# An antibody Fv against ribose 5-phosphate isomerase B

The target is ribose 5-phosphate isomerase B: MIYIGADHAGYNLKEELKKHLKELGYDFEDLGNKESEPQDDYPDFALKVAQKATETREKGIVICGTGIGSCIVANKVRGARAAAVWDEFTAIQSREHNDANILCLGGRVLDAGTAKKIVRLWLETKFSGEERHLRRIRKIKEIEK

The starting design pairs a heavy chain (HC) variable domain with a light chain (LC) one: VH: QVQLQESGPGLVKPSETLSLTCTVSGFPVRSYFSHWVRQAPGKGLEWLGVIRPTGVLKYNTPFTSRLTISVDTSKNQFSLKLSSVTAADTAVYYCARDNTLAFDHWGQGTLVTVSS VL: EIVLTQSPDFQSVTPKEKVTITCRASQSIGYGLHWYQQKPDQSPKLLIKHISMLQSGIPSRFSGSGSGTDFTLTINSLEAEDAATYYCQQSDEYPYTFGQGTKLEIK

Predicted structure:
């Protein structure tokens, strides 16, 4: 199960990515917005996705204008490790090194083709399990209450 | 440790079905992408297909009518069946795991000869 | 389908020299380019994934570079054990394809 959400700036990309997830055979739940609402606020959707993903120990995808704001919000949720990703390299590294569980994308930055490659790589890359990365993740967890 | 091992008959008659099994250890087969790749003697590598963790199958175009890849999660195995074989199907067959779309672990390979 | 063309097909090289192998794709493939080493009677071994990400246990004399359609595997200061056949592989789209291979021999 993958939880996906977007504000108005990410709405069209979210709809393209939902088609892509179905094609790859992934189950997903759309946590909103389910229509393009120009006055909506990205924190509402980023929070909902991050809470649901961490609560269920699943992955989440959040899309706003640049991905930066949604990443900030998601990282306020205990147990979320959100990554703002803009290319294939950052998609891979966020998984292999950081064990990211929330993917944050910019709907005004990424075209659909690039975003589809990012999502596929991110979902299909496993955490490396190397001790140096585990140690750093433990330090991140120590910061959380 | 992560290990993949191919098994199956080394000799198959023309027009029959080539059948191989890959036994994996060190990881659950359903958590990774399970690929078959072959190499004809003296030739390069040829990707045959994949079964994805979601169950979605992708086959290389020339093999779509003859190839079946399947998984047995209870035995931690995945399998290859190639029907209607000819001498052109003589090759070393590899099973491989992908992580991040690259083949990070390979079996040892098994030679299958198609001959009367 | 994406065709990968390696150059050269074969090279005889002196130890300690720098070796460059190229891989050209028939269309842009982003980061989806990987390099393998295959020694006689062995299975392939992943050296580098996603253009430049050196795999654990692979000597630092190996490196990868490139973008778009043009990619390079470099061996800085070749060693005798590097005699092998090298393949590039793309994973940008199905079907996955390999280059035809580059065989390196030691003089």
């Amino acid at each position: 199960m993958i939880y996906i959400g977007a504000d108005h700036a990410g709405y069209n990309l979210k709809e393209e990515l939902k088609k892509h997830l179905k094609e790859l055979g992934y189950d997903f739940e759309d946590l909103g917005n389910k229509e393009s609402e120009p006055q909506d606020d990205y924190p509402d959707f980023a929070l909902k996705v991050a809470q649901k993903a961490t609560e269920t120990r699943e992955k989440g995808i959040v899309i706003c204008g640049t991905g930066i704001g949604s990443c900030i919000v998601a990282n306020k949720v205990r147990g979320a490790r959100a990554a703002a990703v803009w290319d294939e390299f950052t998609a891979i590294q966020s998984r292999e090194h950081n064990d990211a569980n929330i993917l944050c994308l910019g709907g005004r930055v990424l075209d659909a083709g690039t975003a589809k490659k990012i999502v596929r790589l991110w979902l299909e890359t496993k955490f490396s399990g190397e001790e140096r990365h585990l140690r750093r993740i433990r330090k991140i967890k120590e910061i959380e209450k | 440790q992560v290990q993949l091992q191919e098994s199956g008959p080394g000799l198959v008659k023309p027009s029959e079905t080539l059948s191989l099994t890959c036994t994996v250890s060190g990881f659950p087969v359903r958590s990774y992408f399970s690929h078959w790749v072959r190499q004809a003697p003296g030739k390069g590598l040829e990707w045959l297909g994949v079964i994805r963790p979601t169950g979605v199958l992708k086959y290389n175009t020339p093999f779509t009518s003859r190839l079946t890849i399947s998984v047995d999660t209870s035995k931690n195995q995945f399998s290859l069946k190639l029907s209607s074989v000819t001498a052109a199907d003589t090759a070393v067959y590899y099973c491989a795991r992908d992580n991040t779309l690259a083949f990070d672990h390979w079996g040892q390979g098994t030679l299958v000869t198609v001959s009367s | 389908e994406i065709v990968l063309t390696q150059s050269p097909d074969f090279q005889s090289v002196t130890p300690k020299e720098k070796v460059t192998i190229t891989c050209r794709a028939s269309q842009s493939i982003g980061y989806g380019l990987h390099w393998y080493q295959q020694k006689p009677d062995q299975s392939p071994k992943l050296l580098i994934k996603h253009i430049s990400m050196l795999q654990s246990g692979i000597p630092s004399r190996f490196s990868g570079s490139g973008s778009g359609t043009d990619f390079t595997l470099t061996i800085n200061s070749l060693e005798a054990e590097d005699a092998a056949t090298y393949y590039c592989q793309q994973s940008d789209e199905y079907p996955y394809t390999f280059g035809q291979g580059t065989k390196l021999e030691i003089k």

All structures and binding effects described here are computed, and none has been measured. Numbering runs sequentially along each chain rather than by an antibody scheme, and residues without an HC or LC label belong to the target.

The starting heavy chain sits over two stretches of the target, L24 to Y26 and R120 to K126, with CDR-H3 also reaching I92 and E96. The light chain covers the helix carrying E88, F89 and I92, forms salt bridges to E96 and K117, and hydrogen-bonds to R120 through two tyrosines.

## CDR-H2 and the contacts around K117 and R120

The first design makes HC P53K, replacing a CDR-H2 proline that has no lasting contact with the target. The way I read the prediction, this is a gain for binding, and it is carried forward. The lysine lies against Y26 and hydrogen-bonds to the L123 backbone, which probably outweighs its closeness to the positive K126.

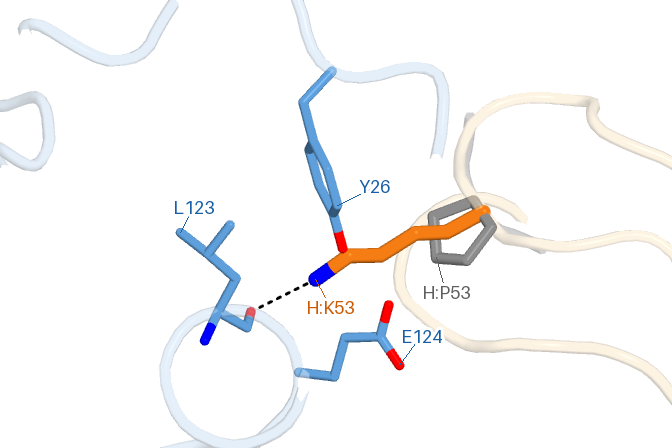
HC P53K beside target Y26, L123 and E124, with the old side chain in gray, the new one in orange and target residues in blue. In every panel, a dashed line is a polar contact in that particular model; the text counts only contacts that most of the models share.

HC R52L + LC Q55A replaces an arginine that pairs with E124 near R120, and a glutamine with no stable contact. The predicted effect on affinity is strongly detrimental, so the pair is dropped. The leucine rests on L24, but the salt bridge is gone, as are the LC Y96 bond to R120 and the HC T100 contact with I92. This wider disturbance may explain the loss, which cannot be assigned to either substitution.

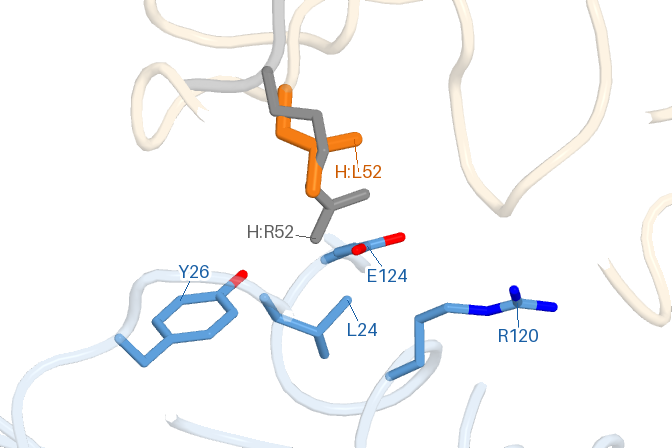
HC R52L with target L24, Y26, R120 and E124.

LC D92S removes the CDR-L3 aspartate that forms a salt bridge with K117. The variant is expected to bind less avidly than the best design so far and is set aside. Serine only grazes R120, and the missing charge pair is the likely cost.

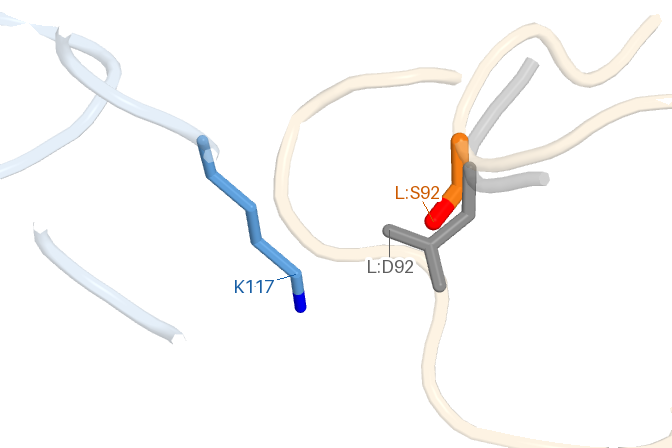
LC D92S with target K117.

HC R52L + HC L101F changes the arginine paired with E124 and the CDR-H3 leucine lying against R120 and L121. The prediction marks this variant as sharply affinity-lowering, and it is not kept. The model cannot place the binder reliably, so no contacts explain the result, although crowding by the phenyl ring is one possibility.

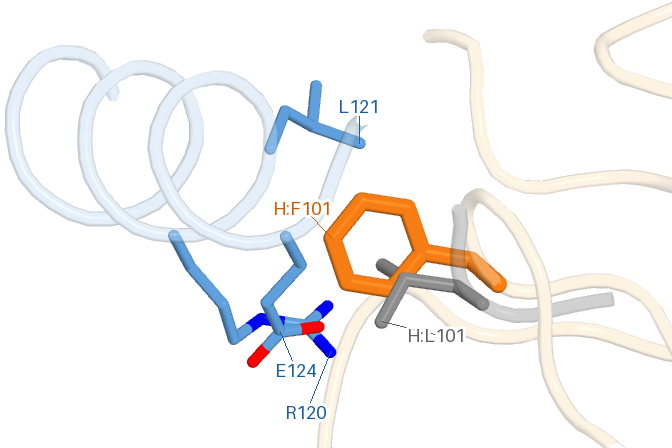
HC L101F with target R120, L121 and E124.

## The CDR1 loops and the L24 to Y26 edge

HC F33S + LC Y31I replaces two aromatics: the phenylalanine rests on E124, while the tyrosine covers E88 and F89 and makes a backbone hydrogen bond to E88. According to the structural model, the pair greatly increases binding, and both join HC P53K in the best design so far. The serine makes no regular contact and the isoleucine stays on E88. Elsewhere, HC R52 gains a hydrogen bond to the L24 backbone and HC N99 settles against K126. Less bulk may let neighbouring loops seat better, though each substitution's share is unknown.

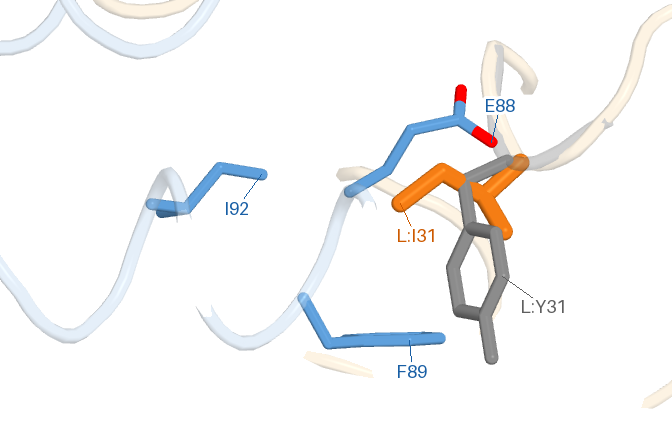
LC Y31I with target E88, F89 and I92.

Next comes HC V56Y, at a valine that only brushes E23, L24 and G25. Predicted binding is diminished, and valine stays. The tyrosine packs more fully against those same residues, so the contacts do not explain the loss.

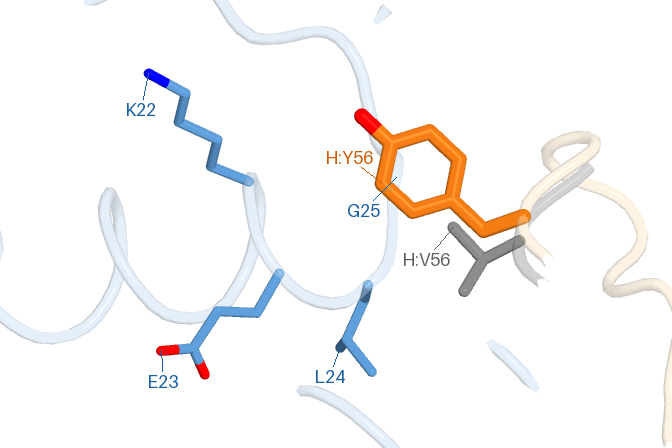
HC V56Y with target K22, E23, L24 and G25.

HC Y32V + LC K49R alters a tyrosine lying against K126 and a framework lysine paired with E96. As I see it, the modelled result is a loss for binding, and neither is retained. Arginine preserves the salt bridge, but valine hardly reaches K126, and CDR-H3 loses hydrogen bonds to T125 and the K126 backbone. A looser hold on that target loop plausibly outweighs new bonds from the CDR-L3 backbone to R120.

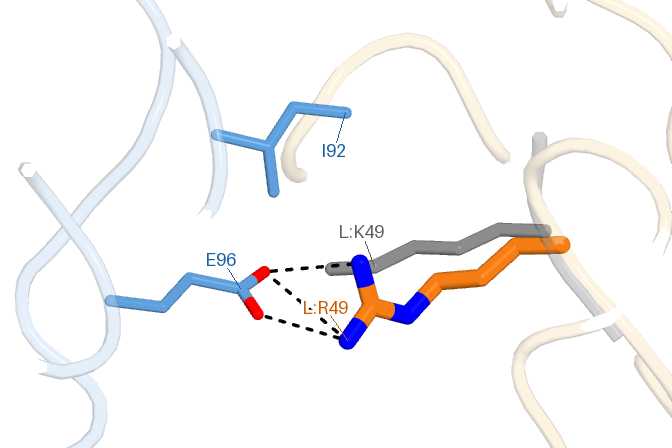
LC K49R with target I92 and E96.

HC K53R + LC I31Y exchanges the lysine touching Y26 and L123, and returns the isoleucine on E88 to tyrosine. The computed effect on affinity is detrimental, so both are dropped. Arginine keeps the L123 bond and trades packing on Y26 for a hydrogen bond, while tyrosine restores the backbone bond to E88. Either the lost packing or the returning bulk could be responsible.

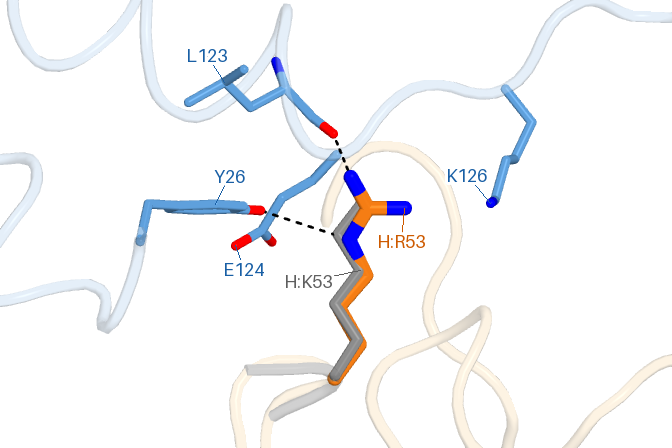
HC K53R with target Y26, L123, E124 and K126.

## The CDR3 loops and neighbouring CDR-H2

HC T100E + LC D92Y replaces the aspartate paired with K117 and a threonine that touches I92 and T125, hydrogen-bonding to T125 and the E124 backbone. The variant is predicted to bind far less avidly than the best design so far and is discarded. No dependable bound structure emerges. Placing a longer, acidic side chain near E96 and E124 while giving up a salt bridge is a possible cause.

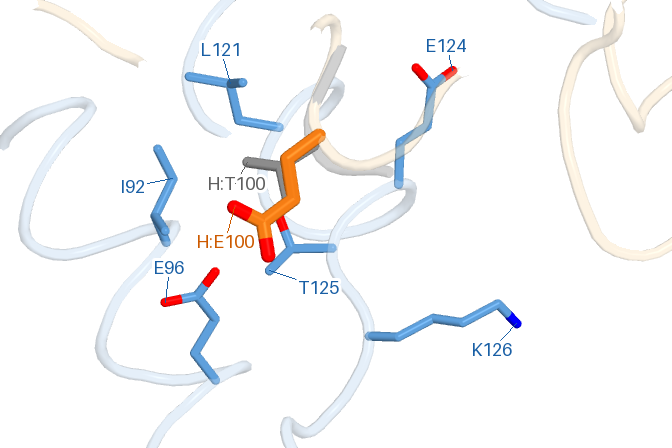
HC T100E with target I92, E96, E124 and T125.

HC K53P + HC T54S restores proline where lysine meets Y26 and L123, and trims a threonine that spans L24 to Y26 and bonds to the L24 backbone. The model classes this variant as affinity-lowering, and it is left behind. Proline has no persistent contact, and serine keeps the hydrogen bond but packs against G25 alone. Both probably weaken the fit around Y26.

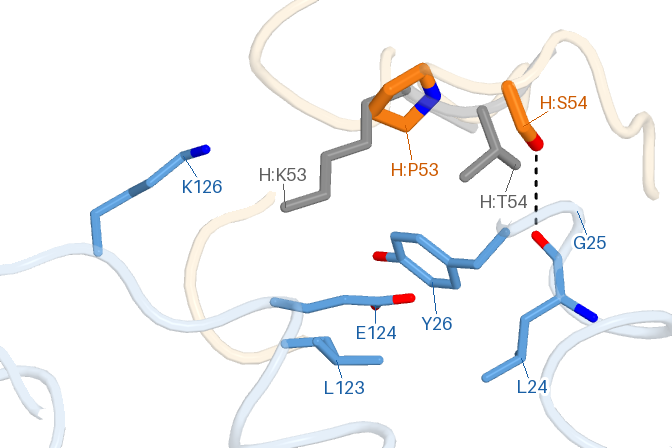
HC K53P + HC T54S with target L24, G25, Y26 and L123.

LC D92Y + LC Y96E changes the salt-bridge partner of K117 and a hydrogen-bond partner of R120. In the structural model the pair decreases binding, so it is not adopted. The new tyrosine leans on K117 without complementing its charge, and the glutamate finds no stable partner, not even R120. The lost polar interactions likely account for the decline.

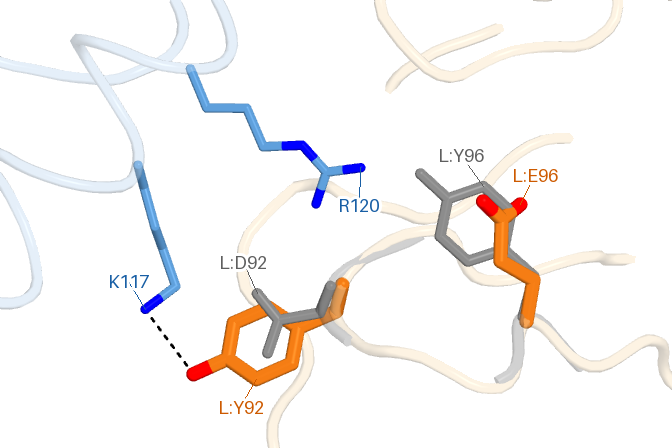
LC D92Y + LC Y96E with target K117 and R120.

Here HC T100Y is examined alone, at the threonine contacting I92, E124 and T125. Modelled binding is greatly diminished, and the substitution is rejected. Tyrosine keeps the backbone bond to E124 and lies against E96 and T125, but loses the I92 contact and the T125 hydrogen bond. HC T54 also stops packing against L24, and HC N99 against K126, suggesting that the ring is too large for this site.

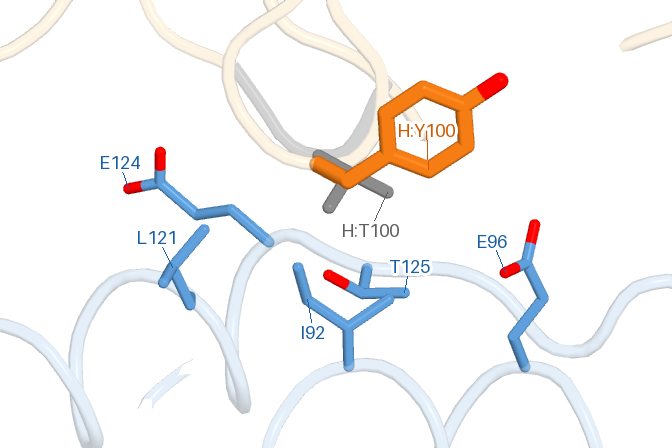
HC T100Y with target I92, E96, L121, E124 and T125.

## The surface between L24 and K126

HC R52N shortens the arginine that now touches L24, bonds to its backbone and pairs with E124. I read the prediction as a non-event for binding, and arginine stays. Asparagine holds no contact, while the LC S91 backbone gains a bond to R120. That bond and relief of repulsion from R120 may offset what is lost.

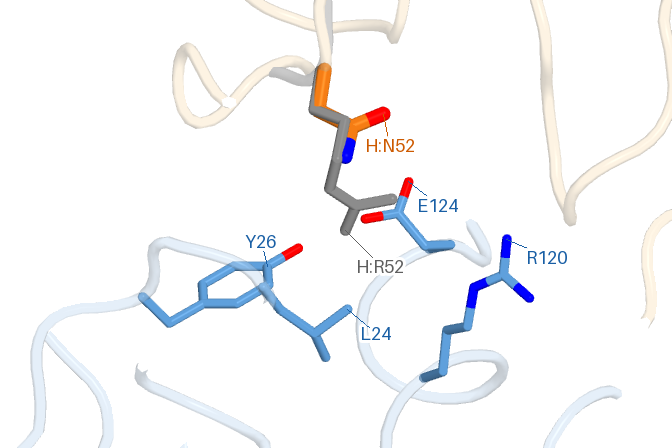
HC R52N with target L24, Y26, R120 and E124.

HC K53Q + HC T100A replaces the lysine that meets Y26 and L123 near K126, and the threonine contacting I92, E124 and T125. The expected effect on affinity is beneficial, and both are carried forward. Glutamine hydrogen-bonds to Y26 and K126, turning a like-charge neighbour into a partner. Alanine retains the E124 backbone bond and the T125 packing, so a hydroxyl appears dispensable here. Either substitution could supply the gain.

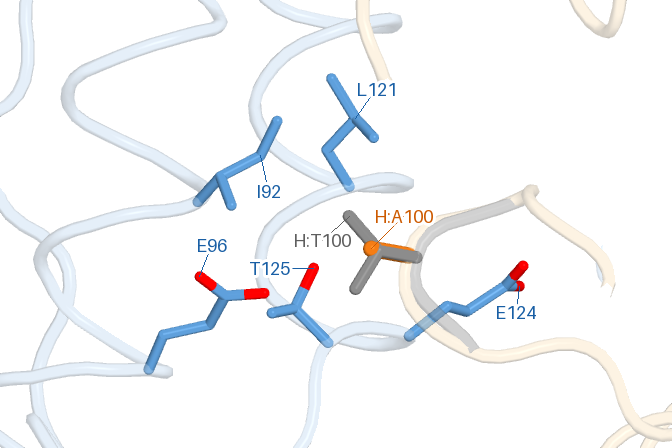
HC T100A with target I92, E96, L121, E124 and T125.

HC T54G + LC D92Q removes the threonine side chain spanning L24 to Y26 and neutralizes the partner of K117. This variant is predicted to bind less avidly than the best design so far and is dropped. Glycine scarcely meets G25, glutamine only skims K117, and HC Q53 loses its K126 bond while gaining packing on Y26. The result fits the earlier losses involving these positions.

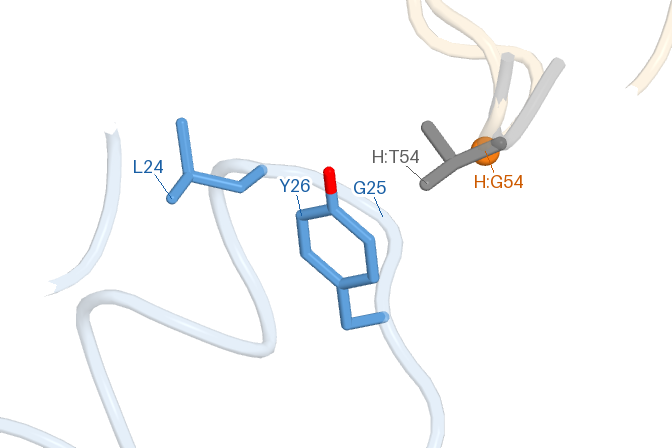
HC T54G with target L24, G25 and Y26.

HC R52L + HC Q53E changes the arginine on L24 and E124 and the glutamine bonded to Y26 and K126. The prediction rates the variant as affinity-preserving, and the best design so far stands. Leucine makes only glancing contacts, but glutamate forms a salt bridge with K126 and the LC S91 backbone bonds to R120, which may compensate. HC R52L is therefore tolerable in at least this setting.

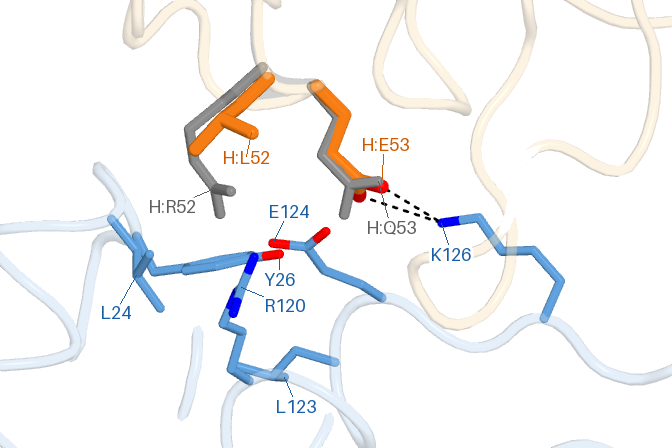
HC R52L + HC Q53E with target L24, Y26, E124 and K126.

## What the target wants

The best design overall is HC F33S + HC P53Q + HC T100A + LC Y31I. It has a confidently modelled interface and is predicted to bind far better than the start.

Its sequence is: VH: QVQLQESGPGLVKPSETLSLTCTVSGFPVRSYSSHWVRQAPGKGLEWLGVIRQTGVLKYNTPFTSRLTISVDTSKNQFSLKLSSVTAADTAVYYCARDNALAFDHWGQGTLVTVSS VL: EIVLTQSPDFQSVTPKEKVTITCRASQSIGIGLHWYQQKPDQSPKLLIKHISMLQSGIPSRFSGSGSGTDFTLTINSLEAEDAATYYCQQSDEYPYTFGQGTKLEIK

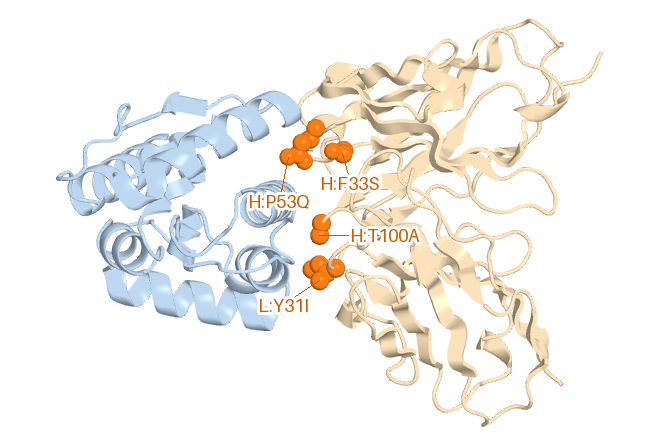
The whole final complex, with the target in pale blue, the binder in pale orange and side chains that differ from the start as orange spheres.

The predictions favor a close fit along E124 to K126, with a small residue at HC 100 and a side chain at HC 53 long and polar enough to reach Y26 or K126. They also favor aspartate at LC 92 for K117 and, on evidence from paired substitutions, threonine at HC 54 for L24 to Y26. Serine at HC 33 together with isoleucine at LC 31 is preferred to the aromatic pair. With those in place, HC 52 can give up its salt bridge to E124.

The rest of the modelled interface is carried by HC Y32 and HC N99 on K126; HC L101, LC Y94 and LC Y96 around R120; and LC K49, LC H50 and LC M53 along F89 to E96. None of these is tested alone.

The predictions argue against tyrosine at HC 100 or HC 56 and against losing the charge at LC 92. Less directly, they also disfavor glutamate at HC 100 and phenylalanine at HC 101.